Client: What is the target, and where does the binder sit?

Consultant: It is a DUF2795 domain-containing protein from Pararobbsia, possibly just one domain of it. An antibody Fv is modelled against a site made of helical residues and neighbouring loops. All structures and outcomes here are computed, not measured.

Client: These are the sequences, numbered sequentially along each chain.

Target: MSDHRDKRASRPAHSSASRGTRLPNPIEVQKALGGLAYPASKRALVECARARGAKHEIVSTLDQLPDGDYVGPAAISRAMGKLWH

Starting design: VH: DVQLQESGPSLVKPSQTLSLTCSVTGDVSKVKALSWIRKFPGNRLEYMGFVHNPEDIAYNPSLKSRISITRDTSKNQYYLDLNSVTTEDTATYYCANLGLEYWGQGTLVTVSA VL: DIVLTQSPATLSVTPGNSVSLSCRASQSVIFYLHWYQQKSHESPRLLIKYASTLASGIPSRFSGSGSGTDFTLSINSVETEDFGMYFCQQSLSDNYTFGGGTKLEIK

This is the structural model for those sequences.
Amino acid sequence: MSDHRDKRASRPAHSSASRGTRLPNPIEVQKALGGLAYPASKRALVECARARGAKHEIVSTLDQLPDGDYVGPAAISRAMGKLWH
Amino acid sequence: DVQLQESGPSLVKPSQTLSLTCSVTGDVSKVKALSWIRKFPGNRLEYMGFVHNPEDIAYNPSLKSRISITRDTSKNQYYLDLNSVTTEDTATYYCANLGLEYWGQGTLVTVSA
Amino acid sequence: DIVLTQSPATLSVTPGNSVSLSCRASQSVIFYLHWYQQKSHESPRLLIKYASTLASGIPSRFSGSGSGTDFTLSINSVETEDFGMYFCQQSLSDNYTFGGGTKLEIK
């Protein structure tokens, strides 16, 4: 018994929403890091986000940050801003 | 257990530099960055800034032209210098870790002629 | 600067009654809002971190709530040792700011 390819259901006329990846929402990143003691290493950021069940995109973005310690949420936001020119 | 303690002069003349030391003893790993806070007469708290290793520093914009916060990692000591003081700088000065969970006992500094 | 406005400035209460203290931020601090108690001749004592997490060693009659701009510290059944000053503090920006404080006093 084989599955038949079926027609696509209702779709928008076009989808520009798939225009590639962008930085995660800064507020969602900060929510993923709630309760983290600062200063925190990059590894601690990634571990905290994973433990809190953050989306893969958030964890991946944190893992791309420069190695080193981060003194607080503002420092993380600045570092994330530099990832994409 | 970690202990923080402020030390320095209790009286400073106007126009001089106020210099304080924060000594950290016990489990020093709990203080990776050090903050200075002051409390004015009338119960107003003001965050002055912090220093972190490596040399990440942030100062309260209202103090930025007059303040320096530094550290000596070999001594587990942190320093506050506040230049050109006036009587309005009279306050109790505290050191604390970055998360403001561990505080020194505070030291009253009076600026008076 | 993120301004934190605490209300009321003074709160008189009979021991055994419950109270709530308010802190309002001039812009969202998400949940980077902390509460401190300071009694006469003592250093500030952290009570609540990140809006709602009870700090180590703090009695469970203290609790915190809120997010964004509006935060509340609640004390269930105030005890005589609870009288003193209460401050909120934000850590969203590197320039931490404190509220003006609420004095909790015996009625």
């Amino acid at each position: 018994m084989s599955d038949h390819r079926d027609k696509r259901a209702s779709r928008p006329a076009h989808s520009s929403a798939s225009r590639g990846t962008r930085l995660p929402n800064p507020i969602e990143v900060q929510k993923a890091l709630g309760g983290l003691a600062y200063p925190a290493s990059k590894r601690a950021l990634v571990e905290c986000a994973r433990a809190r069940g953050a989306k893969h995109e958030i964890v991946s973005t944190l893992d791309q940050l420069p190695d080193g310690d981060y003194v607080g949420p503002a420092a993380i936001s600045r570092a994330m801003g530099k990832l994409w020119h | 257990d970690v202990q923080l303690q402020e030390s320095g002069p209790s009286l400073v003349k106007p126009s001089q530099t106020l210099s304080l030391t924060c000594s950290v003893t016990g489990d020093v790993s709990k203080v990776k960055a050090l903050s200075w806070i002051r409390k004015f007469p009338g119960n107003r708290l003001e965050y002055m800034g912090f220093v972190h290793n490596p040399e990440d520093i942030a100062y309260n914009p209202s103090l930025k032209s007059r303040i320096s916060i530094t550290r000596d990692t070999s001594k587990n000591q942190y320093y506050l210098d506040l230049n050109s003081v006036t009587t309005e700088d009279t306050a109790t000065y505290y050191c604390a870790n970055l998360g403001l969970e561990y505080w020194g006992q505070g030291t009253l500094v009076t600026v008076s002629a | 600067d993120i301004v934190l406005t605490q209300s009321p400035a003074t709160l008189s209460v009979t021991p055994g009654n419950s109270v709530s203290l308010s802190c309002r931020a001039s812009q969202s601090v998400i949940f980077y809002l902390h509460w401190y108690q300071q009694k006469s001749h003592e250093s500030p004592r952290l009570l609540i971190k990140y809006a709602s997490t009870l700090a180590s060693g703090i009695p469970s009659r203290f609790s915190g709530s809120g997010s964004g701009t509006d935060f509340t510290l609640s004390i269930n059944s105030v005890e005589t040792e609870d009288f003193g000053m209460y401050f909120c503090q934000q850590s969203l920006s590197d320039n931490y700011t404190f509220g003006g404080g609420t004095k909790l006093e015996i009625k």

VL Tyr32, in CDR-L1, hydrogen-bonds to target Gln30 and packs against it and Pro73. How would you describe the impact of Tyr32Gln on binding?

Consultant: Negative, the predictions say. Glutamine keeps only the Pro73 contact, and VL Phe31 loses target Gly34. A flexible amide apparently cannot replace a ring that spans two target helices.

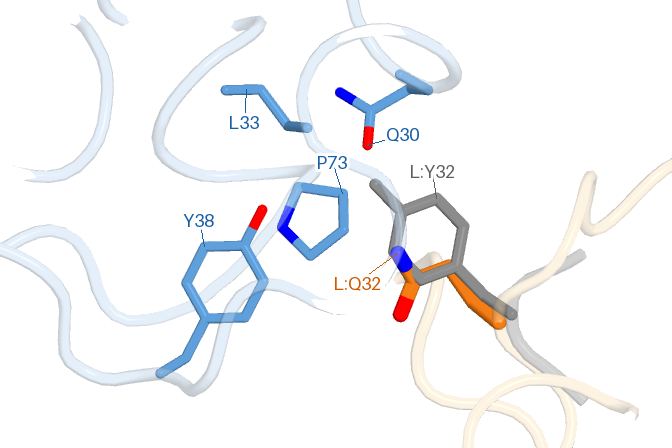
VL Tyr32Gln near target Gln30, Leu33, Tyr38 and Pro73, with the old side chain gray, the new one orange and target residues blue. Only one of the repeated predictions is pictured each time, with dashes for its possible hydrogen bonds; the text goes by what most predictions agree on, which may be fewer bonds.

Client: VH Ala33, in CDR-H1, just grazes target Pro39. Would Ala33Pro be a step backward?

Consultant: No, more like standing still in the model. Proline packs against Pro39, but VH Lys32 and Leu98 lose that residue, and VL Tyr50 loses target Gly35. The changes probably cancel, and alanine stays.

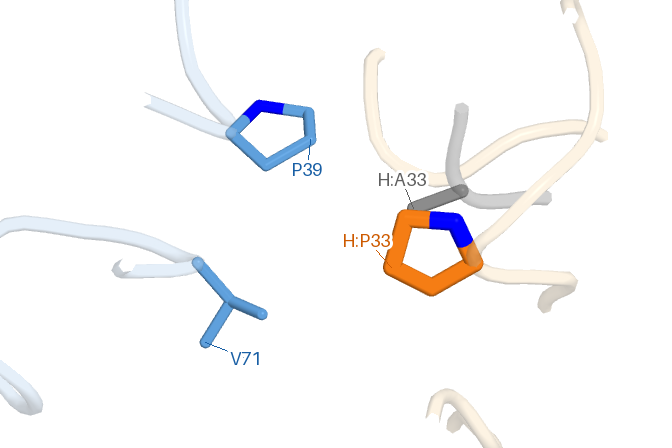
VH Ala33Pro with target Pro39 and Val71.

Client: Back to VL Tyr32 and its hold on target Gln30 and Pro73. Summarise the consequence of Tyr32Trp.

Consultant: Reduced predicted binding. Tryptophan packs against both and adds target Tyr38, while VL Ile30 reaches target Ile27. However, the Gln30 hydrogen bond disappears, and extra packing seemingly cannot repay it.

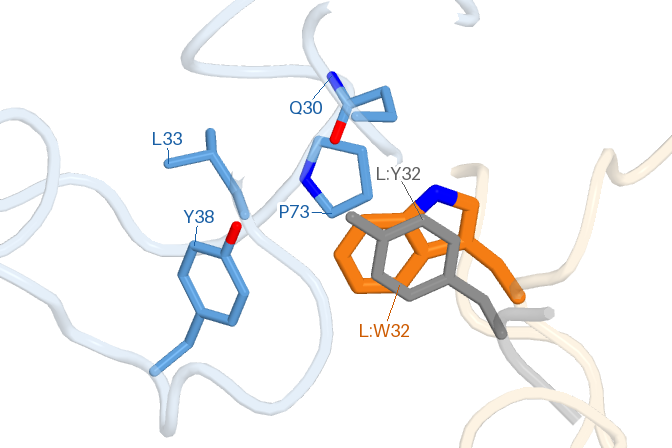
VL Tyr32Trp with target Gln30, Leu33, Tyr38 and Pro73.

Client: Next door, VL Phe31 lies against target Gln30, Lys31 and Gly34. Gain, loss or no change from Phe31Gln?

Consultant: A predicted gain, so Gln31 enters the working design. It keeps Gly34 and hydrogen-bonds to the Gln30 backbone, while VL Ile30 picks up target Lys31. This patch likely suits a polar partner better than a nonpolar ring.

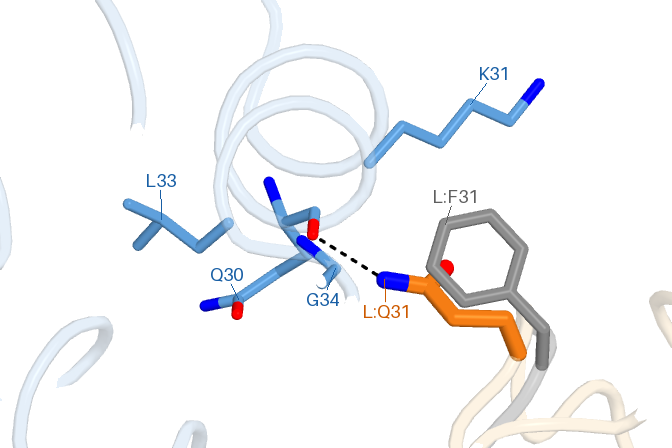
VL Phe31Gln with target Gln30, Lys31, Leu33 and Gly34.

Client: VH Leu98, in CDR-H3, packs against target Tyr38, Pro39 and Val71. In CDR-L3, VL Ser91 brushes target Pro73 and VL Asp94 forms a salt bridge with target Arg78. Does VH Leu98Asn + VL Ser91Ala + VL Asp94Tyr make a weaker binder?

Consultant: Yes, far weaker by prediction. The variant cannot be placed reliably on the target, so its contacts are unknown. Giving up a hydrophobic side chain and a charge pair together is a plausible cause, but no single edit can be blamed.

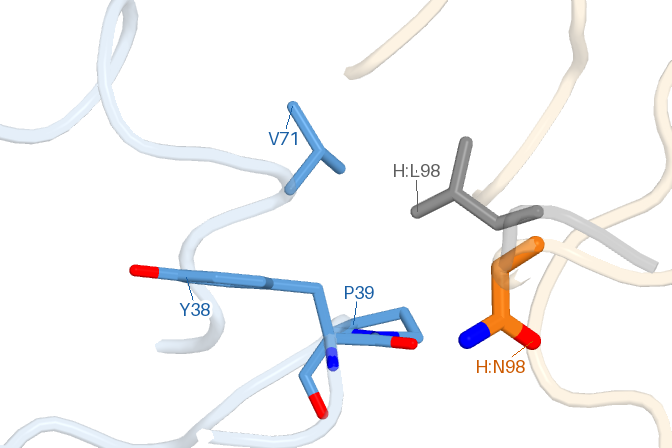
VH Leu98Asn, with the variant laid onto the earlier design's pose, near target Tyr38, Pro39 and Val71.

Client: VH His52, in CDR-H2, rests on target Pro39, Asp69 and Val71. Would His52Phe tighten or loosen the grip?

Consultant: Tighten it, the model suggests, and the working design takes Phe52. It touches the same residues, so the contacts alone don't explain the gain. A less polar ring may suit proline and valine better.

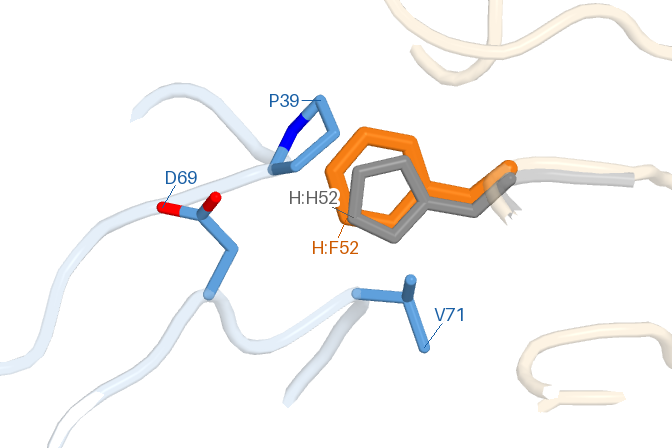
VH His52Phe with target Pro39, Asp69 and Val71.

Client: VL Tyr32 now also hydrogen-bonds to the backbone of target Gln30, besides its earlier contacts with Gln30 and Pro73. What is the impact of Tyr32Leu?

Consultant: Strongly negative, as computed. Leucine touches only Pro73. VL Gln31 also loses target Gly34, and VL Leu92 loses Pro73. Shorter and unable to hydrogen-bond through its side chain, leucine probably leaves the surrounding loops less well seated.

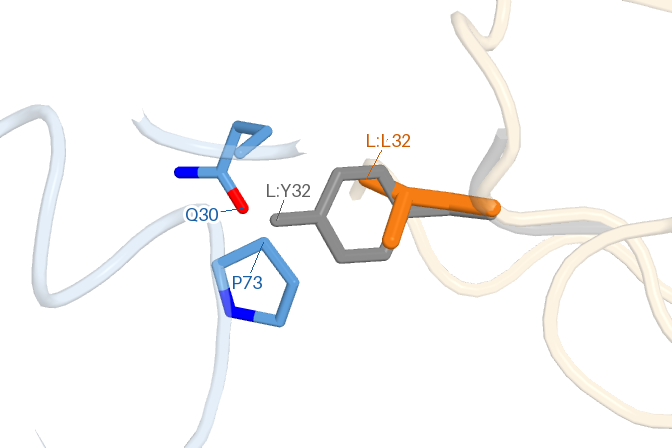
VL Tyr32Leu, with the old binder laid onto the new pose, near target Gln30 and Pro73.

Client: VL Asp94 pairs with target Arg78. Would Asp94Leu set the binder back?

Consultant: Yes, predicted binding worsens greatly. Leucine finds no lasting contact, and nothing replaces the salt bridge. Arginine likely needs an acidic partner here, which may also bear on the earlier variant containing Asp94Tyr.

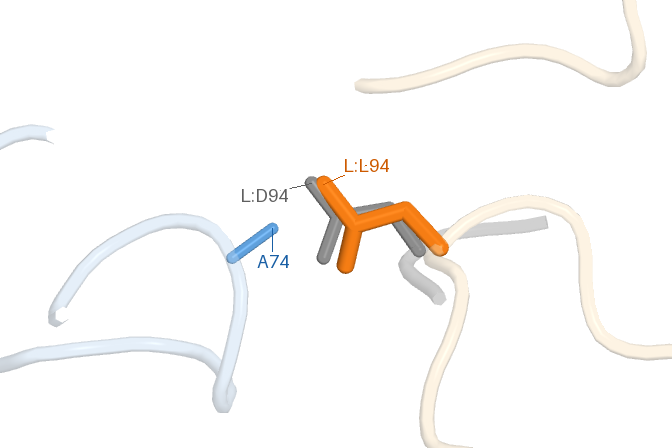
VL Asp94Leu, with the old binder laid onto the new pose, near target Ala74.

Client: VH Leu98 still meets target Tyr38, Pro39 and Val71. Sum up the effect of Leu98Pro.

Consultant: Greatly reduced binding is expected. Proline merely skims Pro39, VH Lys32 loses that residue, and VL Leu92 loses target Pro73. Proline presumably lacks the reach to fill this hydrophobic patch, and may also distort the loop.

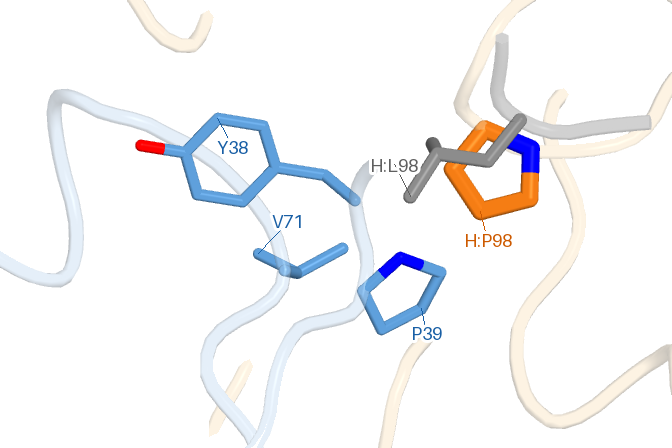
VH Leu98Pro with target Tyr38, Pro39 and Val71.

Client: Take VH Phe52Trp + VH Leu98Ile + VL Tyr32Phe. Phe52 touches target Pro39, Asp69 and Val71; Leu98 touches Tyr38, Pro39 and Val71; Tyr32 bonds to Gln30 and packs on it and Pro73. Gain, loss or no change?

Consultant: A large predicted loss. Each replacement keeps its packing partners, but Phe32 makes neither hydrogen bond to Gln30. VH Lys32 loses Pro39, and VL Leu92 loses Pro73. The missing hydroxyl fits the other results at VL position 32, though tryptophan's bulk or the isoleucine could contribute.

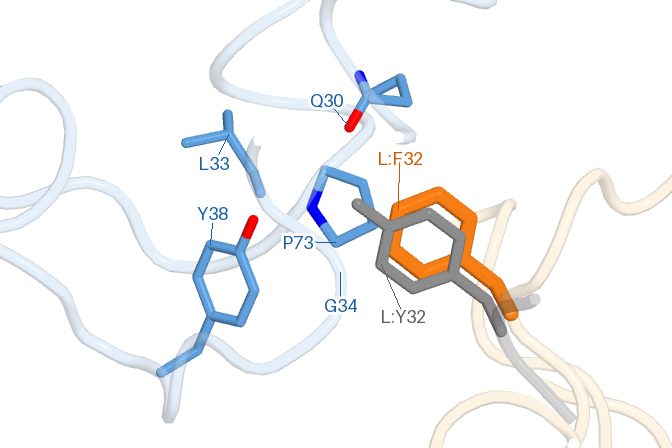
VL Tyr32Phe with target Gln30, Leu33, Gly34, Tyr38 and Pro73.

Client: VL Gln31 bonds to the target's Gln30 backbone and touches Gly34. Could you tell me whether Gln31Ser weakens the binder?

Consultant: Yes, it is predicted to be weaker. Serine holds no consistent contact. Polarity alone seems insufficient, since the side chain must also reach the backbone.

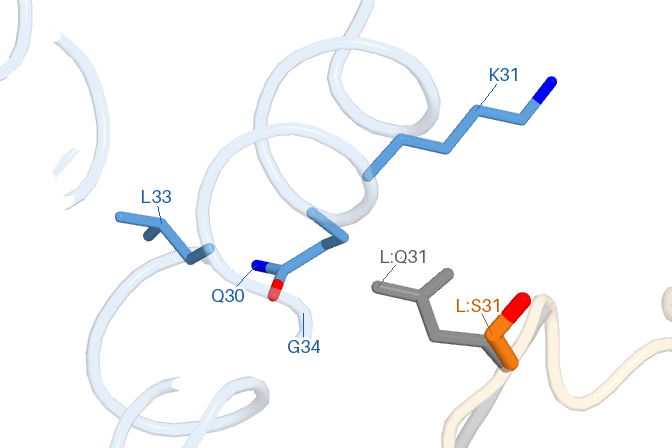
VL Gln31Ser with target Gln30, Lys31, Leu33 and Gly34.

Client: VL Tyr50, in CDR-L2, lies on target Gly34 and Gly35 and hydrogen-bonds to the Leu36 backbone. Would Tyr50Ser tighten or loosen the grip?

Consultant: Tighten it, by prediction, so Ser50 joins the working design. Serine hardly reaches Gly35, and VL Tyr32 loses its bond to the target's Gln30 backbone. The contacts don't account for this; perhaps the large ring crowds the glycine loop.

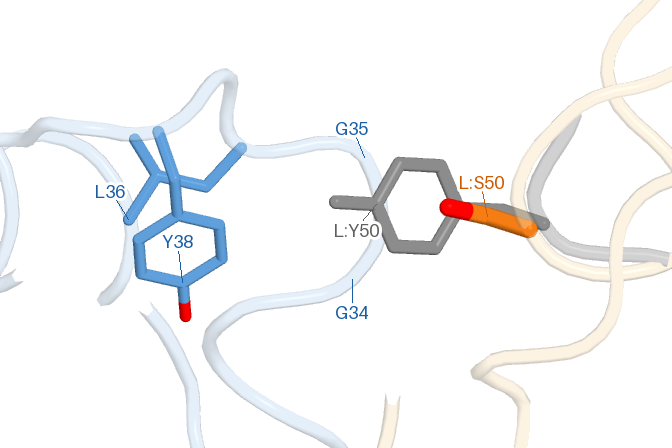
VL Tyr50Ser with target Gly34, Gly35, Leu36 and Tyr38.

Client: VH Asp56, in CDR-H2, packs against target Val71. How would you describe the impact of Asp56Asn?

Consultant: Negligible, as modelled, and aspartate stays. The similarly shaped asparagine keeps that contact, suggesting that the charge matters little here.

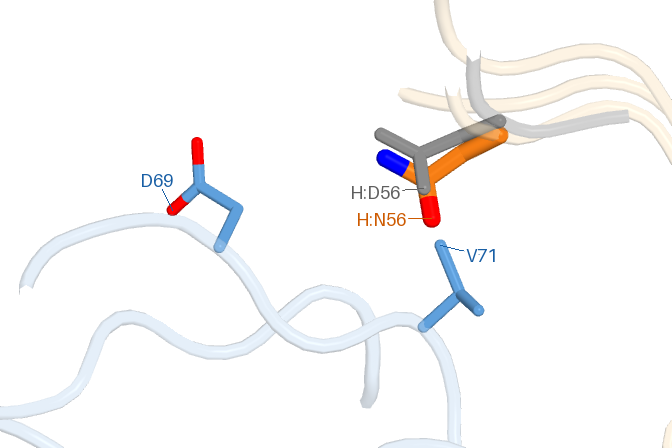
VH Asp56Asn with target Asp69 and Val71.

Client: VH Phe52 covers target Pro39, Asp69 and Val71. Would Phe52Ile be a step backward?

Consultant: Yes, predicted binding worsens sharply. Isoleucine keeps Pro39 and Val71 but misses Asp69, and VH Asp56 loses Val71. A flat ring probably spans this surface better than a branched chain does.

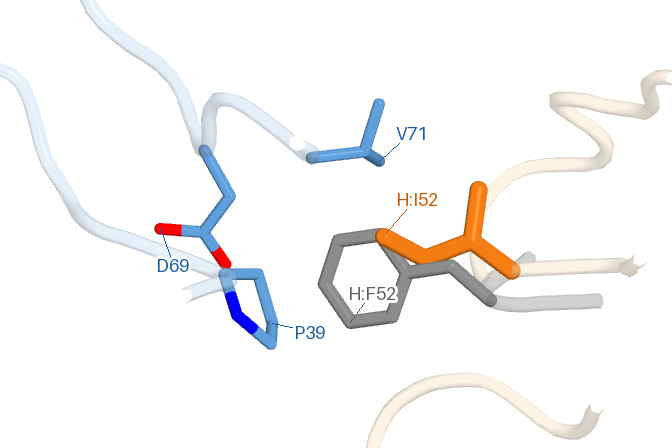
VH Phe52Ile with target Pro39, Asp69 and Val71.

Client: VH Leu98 packs on target Tyr38, Pro39 and Val71, neighbouring VH Gly99 has no stable contact, and VL Ser50 grazes target Gly35. Summarise the consequence of VH Leu98Ile + VH Gly99Asp + VL Ser50Asp.

Consultant: Enhanced predicted binding, and all three are kept. Ile98 retains leucine's partners. Asp99 packs against Tyr38 and hydrogen-bonds to its backbone, Asp50 bonds to the Gly35 backbone, and framework VL Lys49 bonds to the target's Leu36 backbone. VH Asp56 loses Val71, and VL Leu92 loses Pro73. The new bonds along the loop likely outweigh those losses, though no one edit can take the credit.

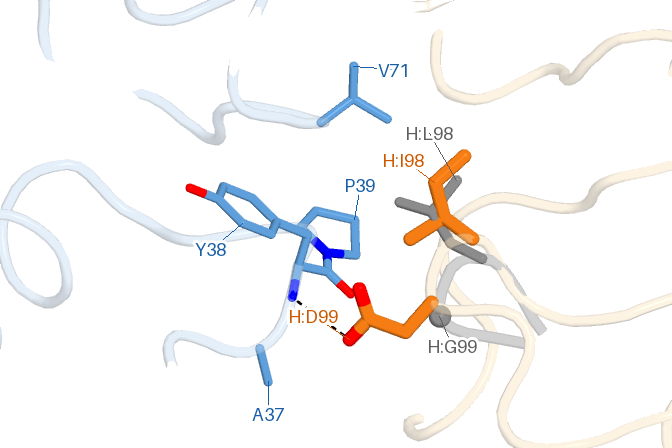
VH Leu98Ile + VH Gly99Asp with target Ala37, Tyr38, Pro39 and Val71.

Client: Which design is best overall?

Consultant: That last one, which carries VH His52Phe + Leu98Ile + Gly99Asp and VL Phe31Gln + Tyr50Asp relative to the start. Its predicted binding is far better and its interface is confidently modelled, though real binding remains unknown.

Final design: VH: DVQLQESGPSLVKPSQTLSLTCSVTGDVSKVKALSWIRKFPGNRLEYMGFVFNPEDIAYNPSLKSRISITRDTSKNQYYLDLNSVTTEDTATYYCANIDLEYWGQGTLVTVSA VL: DIVLTQSPATLSVTPGNSVSLSCRASQSVIQYLHWYQQKSHESPRLLIKDASTLASGIPSRFSGSGSGTDFTLSINSVETEDFGMYFCQQSLSDNYTFGGGTKLEIK

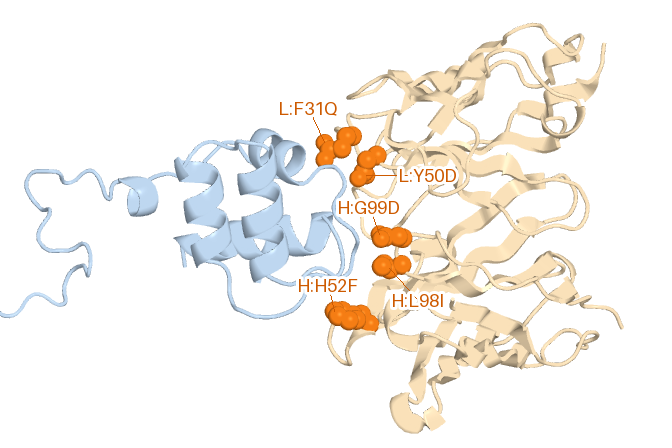
The whole final complex, with the target pale blue, the binder pale orange and side chains that differ from the start as orange spheres.

Client: So what does this target want from a binder?

Consultant: The predictions favor hydrophobic cover for target Tyr38, Pro39 and Val71, supplied by phenylalanine at VH 52 and leucine or isoleucine at VH 98. At target Gln30 they favor tyrosine at VL 32, combining packing with a hydrogen bond, and the long polar glutamine at VL 31. Target Arg78 calls for aspartate at VL 94. The backbone from target Gly35 to Tyr38 appears to suit compact polar partners, though the aspartates at VL 50 and VH 99 are only assessed together, alongside Ile98.

They disfavor replacing VL Tyr32, removing the VL Asp94 charge, shortening VL Gln31 to serine, putting isoleucine at VH 52 or proline at VH 98, and keeping bulky tyrosine at VL 50.